# Mutating a minibinder against a DUF4177 domain-containing protein

The binder covers a patch where a helix lies beside β-strands in its target, a DUF4177 domain-containing protein from Roseobacteraceae. The patch offers tryptophan, methionine and isoleucine side chains, along with glutamates and an arginine.

Target sequence: MKMFEHEVLTFDVGSRKGAAEMENTLREWGAMGWEVVSAVPHNAKPQGFLVFMKRETIKGHDASEEAA

Starting minibinder, 94 residues: GIRIRRTASGNITAFASVPLSNGVRVPIEIFRRGGEQYVRLFIIDSDEPEPTIINLPLREFLDESVTSDDPLINAAIREARRTVREVLRELRRQ

Computed backbone of the complex, before any changes:
């Protein structure tokens, strides 16, 4: 059975800089395997968004490489 | 500068890269599980089909004896450790 982790990111996209920061953040998170589930307007911030992320749980594939 | 993001769950992300290796990127997660802090590295090498993932307790990761026989992976570990130390220093200032 697949297991998932979840995180919620908050962005303020009221400027070109804020929008670019959101894009860069989502790109970086995608590299870590996170997917966007949904984005909803932030209740308290007129140009803010809550972005819900999920990722399949990462299991210990690599622990033996760290031993010195 | 270091790009640091703290999530709603309290997890921290950062990013390292290996000098002189334009295709290698190292996203870093620092997170808490069961009262302990952990580090997860995603060593992304354009020459490899999948990232190499390293996941271990923060205290063990900061121990310089943690190495790899693969020179590129070893370099990525060193840069990530340097970045994690900078993250921790930055968090103390805040």
């Amino acid at each position: 059975m697949k297991m998932f982790e979840h995180e919620v990111l908050t962005f303020d996209v009221g400027s070109r800089k804020g929008a670019a920061e959101m894009e860069n953040t989502l790109r970086e998170w995608g590299a870590m395997g996170w997917e966007v589930v949904s984005a909803v307007p932030h209740n308290a911030k007129p140009q803010g968004f809550l972005v819900f992320m999920k990722r399949e749980t990462i299991k210990g594939h690599d622990a033996s490489e760290e031993a010195a | 500068g270091i790009r640091i993001r703290r999530t709603a769950s309290g997890n921290i992300t950062a990013f390292a890269s290996v000098p002189l290796s334009n295709g290698v990127r190292v996203p870093i997660e620092i997170f808490r599980r069961g009262g302990e802090q952990y580090v997860r590295l995603f060593i992304i090498d354009s020459d490899e089909p999948e990232p190499t993932i390293i996941n271990l307790p923060l205290r063990e990761f900061l121990d310089e004896s943690v190495t790899s026989d693969d020179p590129l992976i070893n370099a990525a570990i060193r840069e990530a450790r340097r970045t994690v130390r900078e993250v921790l220093r930055e968090l103390r200032r805040q």

All structures and effects on binding here are computed, so they are plausible estimates and not measurements. Each design mutates the baseline, the best binder so far, and its mutations are kept only if it becomes the new baseline. Mutated residues always belong to the binder.

## Design 1

Arg5 to Leu, Phe42 to Leu and Val66 to Tyr are made together. Arg5 rests against target Phe11, Thr25 and Trp29, and Phe42 against target Met32 and Ile58, while Val66 has no consistent partner. The design ranks worse. It cannot be placed reliably on the target, leaving the responsible mutation unknown.

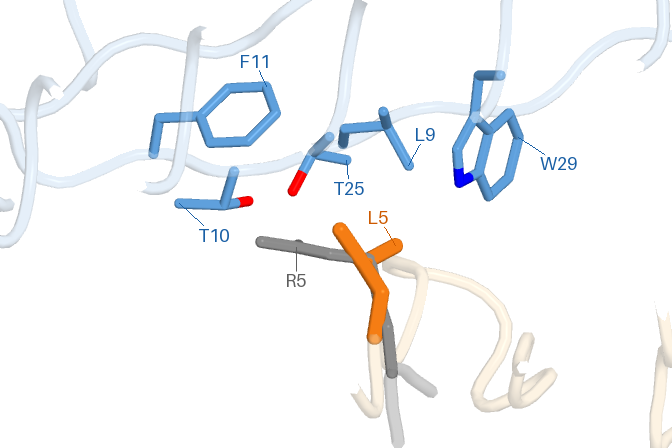
Arg5 to Leu near target Phe11, Thr25 and Trp29, with the old side chain gray, the new one orange and target residues blue. In every panel, a dashed line is a polar contact in that particular model; the discussion ignores those that don't recur across predictions.

## Design 2

Arg40 to Phe replaces a side chain that touches target Ile58 and sits near the like-charged target Arg55. Predicted binding is weaker, and the binder's placement is uncertain. Any relief of repulsion may be outweighed by the poor fit of a rigid ring.

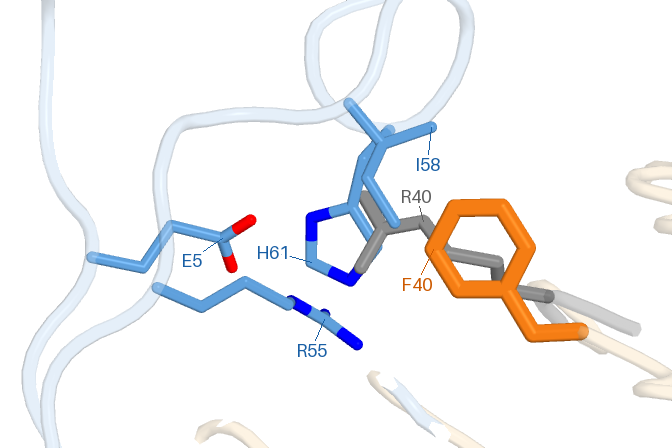
Arg40 to Phe, with target Glu5, Arg55, Ile58 and His61.

## Design 3

This design combines Glu29 to Phe, Arg40 to Tyr and Phe42 to Leu. Glu29, on strand 3, touches target Met32, hydrogen-bonds to target Trp34 and forms a salt bridge with target Arg55. The other two both reach target Ile58. It comes out far behind in the prediction, without a dependable binding geometry. Losing Glu29's polar bonds is one plausible cause among several.

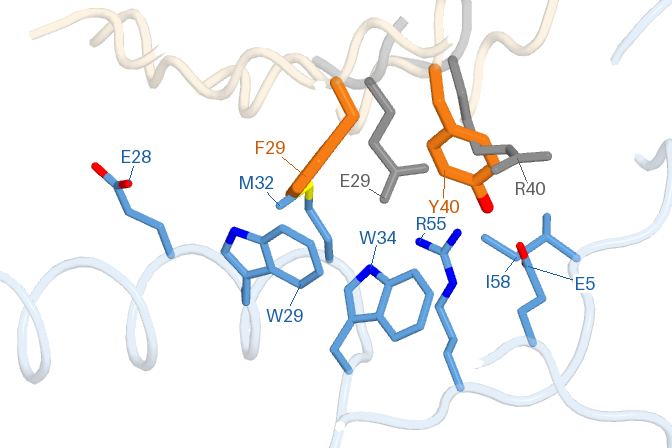
Arg40 to Tyr and Glu29 to Phe, overlaid on the baseline pose, with target Met32, Trp34, Arg55 and Ile58.

## Design 4

The mutations are Arg5 to Lys, Thr7 to Ile and Glu29 to Gln. Arg5 and Thr7, on strand 1, touch target Trp29. Thr7 also hydrogen-bonds to target Glu7, and Glu29 pairs with target Arg55. The predicted effect is strongly negative, and no trustworthy complex emerges. Isoleucine lacks the hydroxyl and glutamine the charge, so either loss could matter.

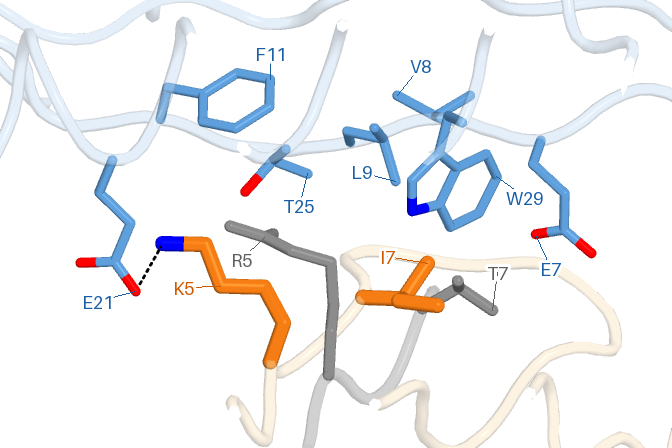
Arg5 to Lys and Thr7 to Ile, with target Glu7, Phe11, Thr25 and Trp29.

## Design 5

Thr13 to His comes with Glu36 to Arg and Asn55 to Glu. Thr13, on strand 2, touches target Trp29, Glu36 has no regular contact, and Asn55 grazes target Glu66. The design ranks better and becomes the baseline.

His13 still meets target Trp29, while the other new residues lack steady partners. The binder shifts, and its Arg5 leaves target Phe11 and Thr25. Histidine's position makes it the likeliest contributor, though this design does not isolate it.

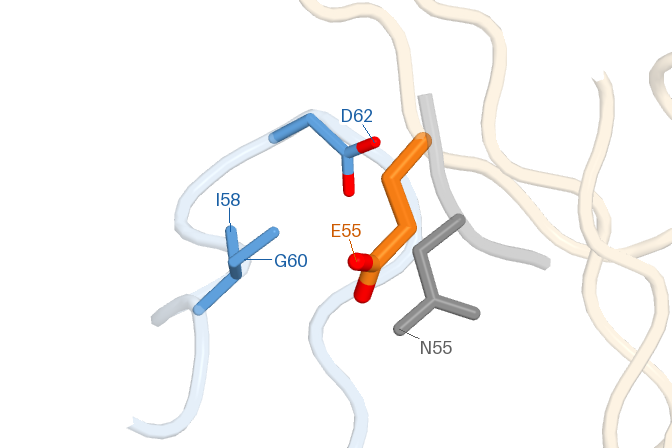
Asn55 to Glu, with target Ile58, Gly60 and Asp62.

## Design 6

Phe42 to Tyr adds a hydroxyl to the strand 4 ring that lies against target Met32 and Ile58. The predicted effect is negative, with the docking left unresolved. A larger, more polar ring probably suits these nonpolar neighbors poorly.

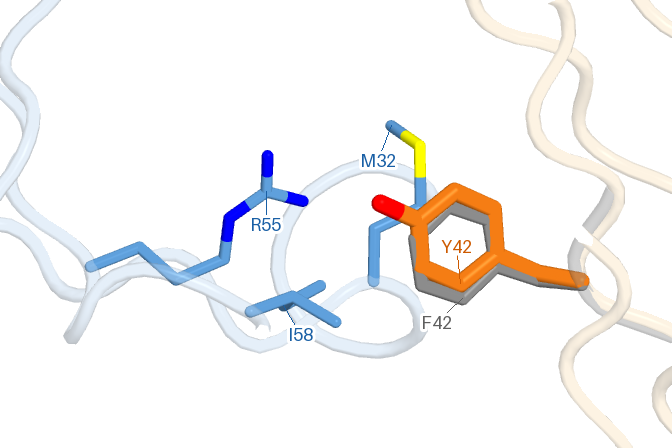
Phe42 to Tyr, overlaid on the baseline pose, with target Met32, Arg55 and Ile58.

## Design 7

Phe42 to Met exchanges that same ring for a flexible nonpolar chain. Predicted binding is much stronger, and Met42 joins the baseline.

Met42 touches target Met32 but not Ile58. Elsewhere, binder Arg3, Arg5 and Thr7 gain packing against target Glu28, Thr25 and Leu9 respectively, while binder Ser9 loses its hydrogen bond to target Glu7. A pliable side chain may let the whole sheet settle more closely.

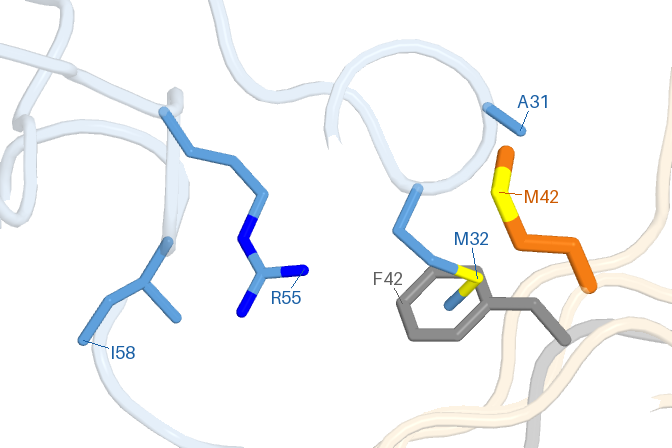
Phe42 to Met, with target Ala31, Met32, Arg55 and Ile58.

## Design 8

Asn11 to Arg alters a strand 2 residue that hydrogen-bonds to target Glu7. The design ranks far worse and has no well-defined position on the target. Although its charge complements glutamate, arginine may be too long for the space.

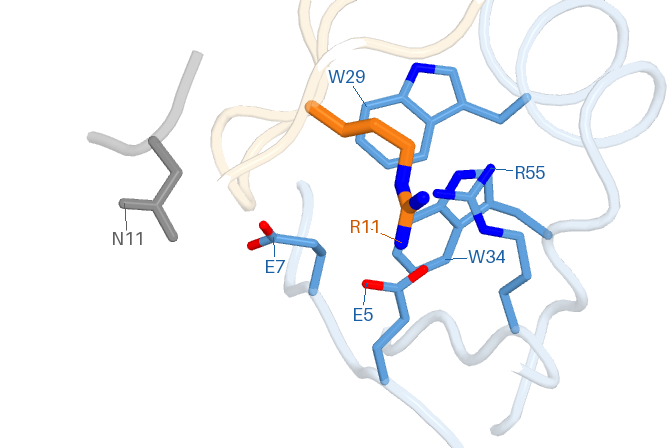
Asn11 to Arg, overlaid on the baseline pose, with target Glu5, Glu7 and Arg55.

## Design 9

Here Arg40 to Leu accompanies Ile53 to Pro and Glu64 to Gly. In this baseline, Arg40 touches target Met32 and the like-charged Arg55, and hydrogen-bonds to the backbone of target Glu56. The other two have no persistent contacts. The design comes out ahead in the prediction, and all three mutations carry forward.

Leu40 lies against target Met32 and Ile58, and Pro53 also reaches Ile58. Better nonpolar coverage could explain the gain, but no single mutation can claim it.

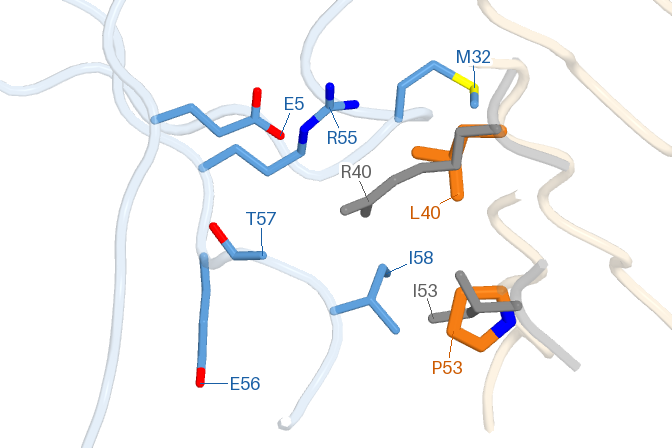
Arg40 to Leu and Ile53 to Pro, with target Met32, Arg55, Glu56 and Ile58.

## Design 10

Pro27 to Asn changes a strand 3 contact with target Met32. Predicted binding is essentially unchanged, so Pro27 stays. Asparagine makes the same contact, suggesting that the proline ring is not essential.

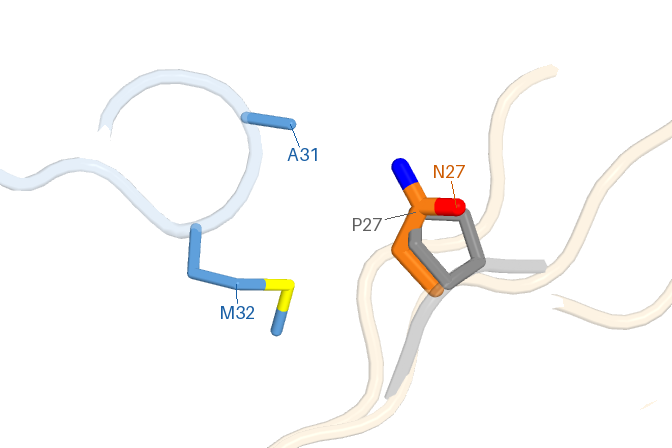
Pro27 to Asn, with target Ala31 and Met32.

## Design 11

Asn11 to Arg is combined with Ser17 to Ala and Gly34 to Arg. Only Asn11 engages the target consistently, touching and hydrogen-bonding to its Glu7. The predicted effect is strongly negative.

Arg11 forms salt bridges with target Glu5 and Glu7 but approaches target Arg55. Binder Arg34 pairs with target Glu65, and binder Thr7 gains contact with target Trp29. Crowding or repulsion at position 11 may outweigh the new bridges, which would also fit design 8.

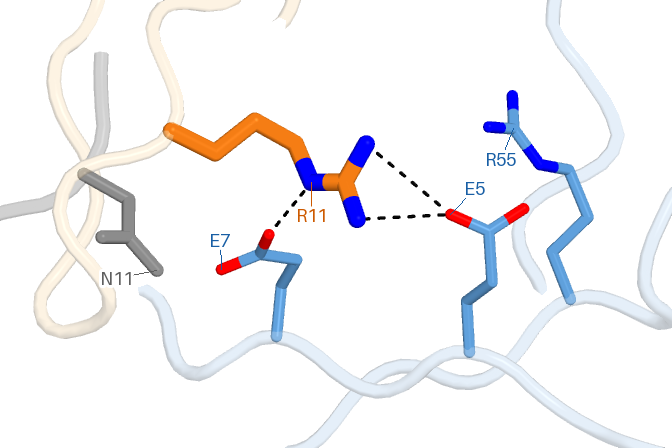
Asn11 to Arg, with target Glu5, Glu7 and Arg55.

## Design 12

The mutations are Phe15 to Gly, Phe31 to Tyr and Glu55 to Arg. Phe15 covers Glu28, Trp29 and Met32 on the target helix. Phe31 skims target Glu5 and Arg55, and Glu55 touches target Ile58 near the like-charged target Glu5. Predicted binding is much weaker.

Gly15 loses the helix contacts, Tyr31 remains marginal, and the new arginine only brushes target Ile58, Gly60 and His61. The binder moves, losing packing between its Asn11 and target Glu7 and between its His13 and target Trp34. Removing the Phe15 ring is a likely but unisolated cause.

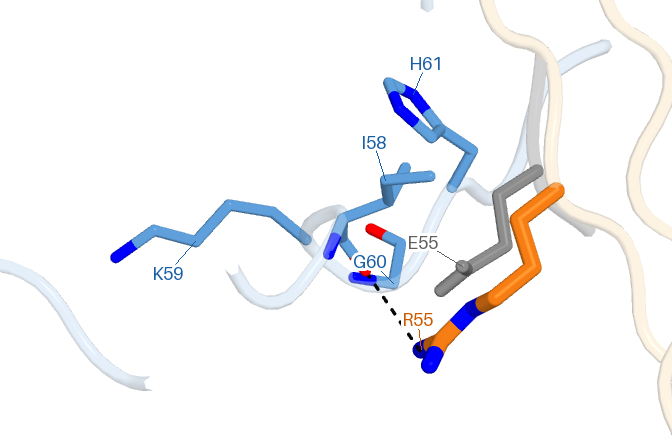
Glu55 to Arg, with target Ile58, Lys59, Gly60 and His61.

## Design 13

His13 to Thr restores the starting residue. By now, His13 hydrogen-bonds to target Glu7 and nestles against it and target Trp29 and Trp34. The design falls far behind in the prediction.

Thr13 merely grazes target Trp29, although binder Thr7 gains contact there. This single mutation shows the modelled value of histidine, probably because its ring can both meet tryptophans and donate a hydrogen bond.

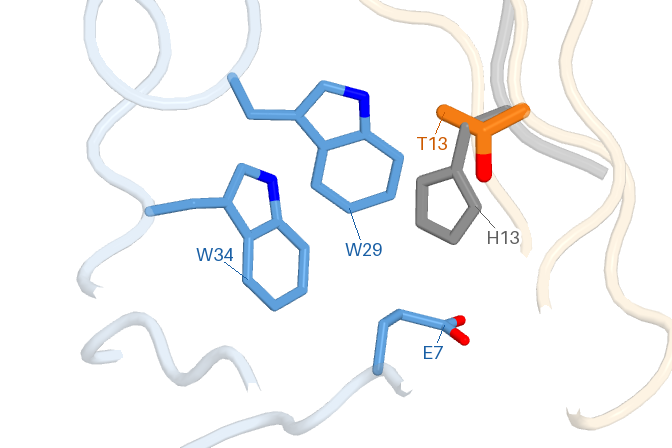
His13 to Thr, with target Glu7, Trp29 and Trp34.

## Design 14

Arg5 to Ser, Phe15 to Ile and Leu40 to Tyr come together. Arg5 touches target Trp29, Phe15 covers the target helix, and Leu40 meets target Met32 and Ile58. The design ranks far worse.

All three replacements keep those partners, and Tyr40 adds target Arg55. The binder repositions: its Arg3 gains target Asn24 and Thr25, and its Thr7 trades target Leu9 for Trp29. These contacts do not explain the drop.

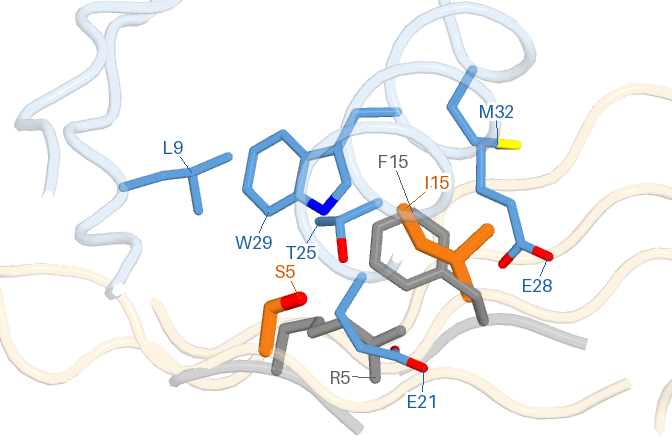
Arg5 to Ser and Phe15 to Ile, with target Thr25, Glu28, Trp29 and Met32.

## Design 15

This design makes Thr7 to Ser, Phe15 to Arg and Pro53 to Ile. Thr7 bonds to target Glu7 and touches target Leu9, Phe15 sits on the target helix, and Pro53 meets target Ile58. Predicted binding is far weaker, with no reliable arrangement to inspect. Putting a charge against target Trp29 and Met32 may be costly, though the other mutations could contribute.

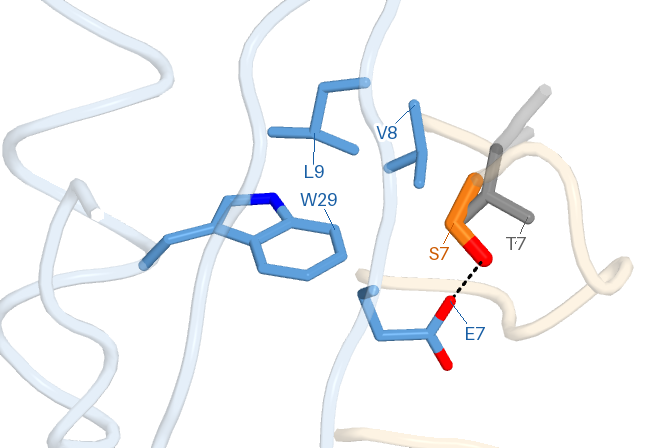
Thr7 to Ser, with target Glu7, Val8, Leu9 and Trp29.

## Design 16

Leu40 to Arg returns the original residue beside target Met32 and Ile58. The design ranks about level, and Leu40 stays.

Arginine keeps both contacts and also touches target Arg55, despite their shared charge. Its hydrocarbon stem may stand in for leucine. The gain in design 9 therefore probably owes more to Pro53 or Gly64, of which only Pro53 contacts the target.

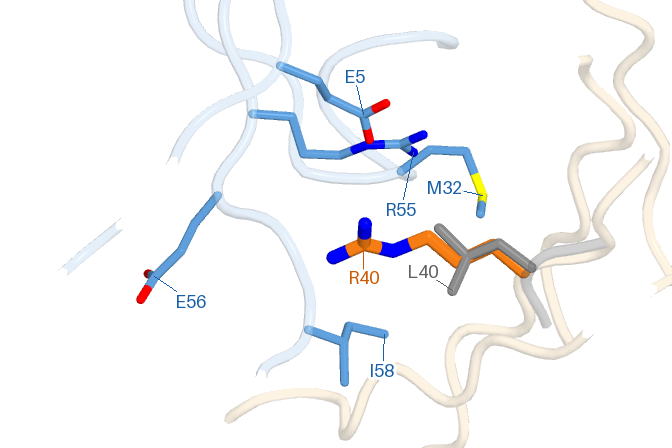
Leu40 to Arg, with target Met32, Arg55 and Ile58.

## Design 17

Glu29 to Tyr replaces the carboxylate that bonds to target Trp34 and Arg55 beside Met32. The predicted effect is large and negative, and the complex is poorly determined. Tyrosine cannot supply the salt bridge and may crowd the site. Designs 3 and 4 also lack this charge, consistent with its importance.

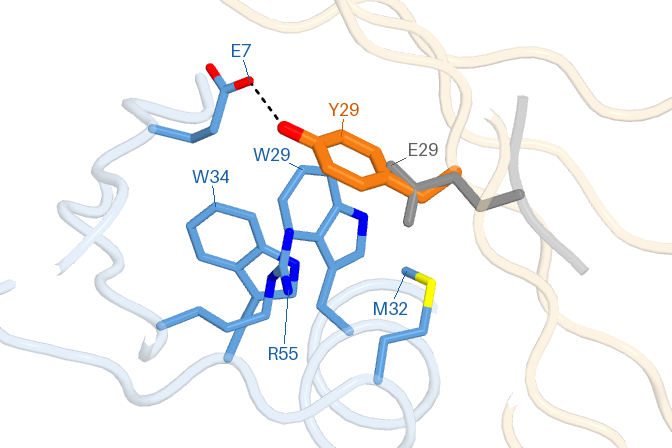
Glu29 to Tyr, with target Met32, Trp34 and Arg55.

## Design 18

Ala8 to Val joins His13 to Leu and Leu40 to Glu. Ala8, in a loop, touches target Val8 and shares a backbone hydrogen bond with it. His13 engages target Glu7, Trp29 and Trp34, and Leu40 meets target Met32 and Ile58. The design comes out far behind in the prediction, with no credible placement. Losing histidine could suffice, judging by design 13, but a bulkier loop residue or a carboxylate beside nonpolar partners may also hurt.

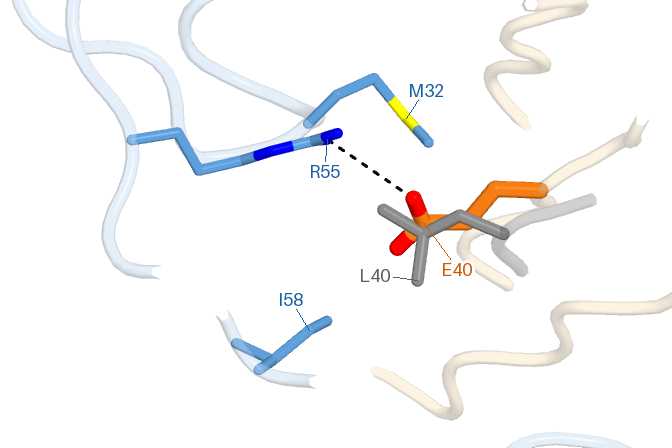
Leu40 to Glu, with target Met32, Arg55 and Ile58.

## The final design and what the target favors

Design 9 is the best overall, ranking far better than the start with a confidently predicted interface. It carries Thr13 to His, Glu36 to Arg, Arg40 to Leu, Phe42 to Met, Ile53 to Pro, Asn55 to Glu and Glu64 to Gly.

Final sequence: GIRIRRTASGNIHAFASVPLSNGVRVPIEIFRRGGRQYVLLMIIDSDEPEPTPIELPLREFLDGSVTSDDPLINAAIREARRTVREVLRELRRQ

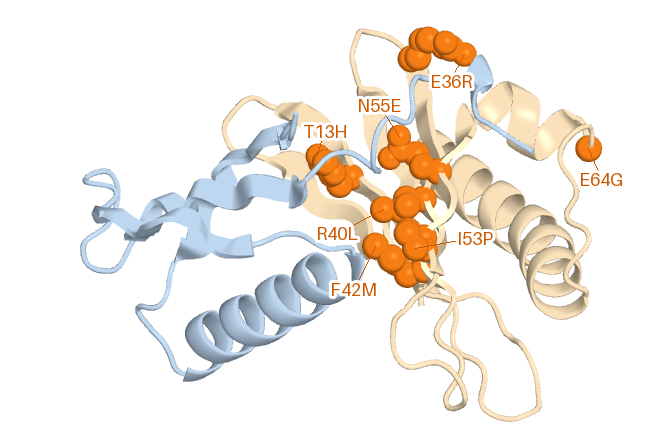
The final complex, with the target pale blue, the binder pale orange and side chains that differ from the start as orange spheres.

The predictions favor a binder sheet that combines well-placed polar groups with nonpolar cover for the target helix. Single mutations support His13 against target Glu7, Trp29 and Trp34, Glu29 against target Trp34 and Arg55, a compact Asn11 beside target Glu7, and a flexible Met42 on target Met32.

Evidence from combined mutations is less direct, but points to Phe15 over the target helix, the Thr7 hydroxyl at target Glu7, and Pro53 against target Ile58. Binder Arg3 and Arg33 form modelled salt bridges with target Glu28 and Glu5, though neither is tested. Binder position 27 accepts proline or asparagine, and position 40 leucine or arginine.

The predictions disfavor aromatic rings at binder positions 29, 40 and 42, threonine in place of His13, and arginine at position 11, even when it adds salt bridges.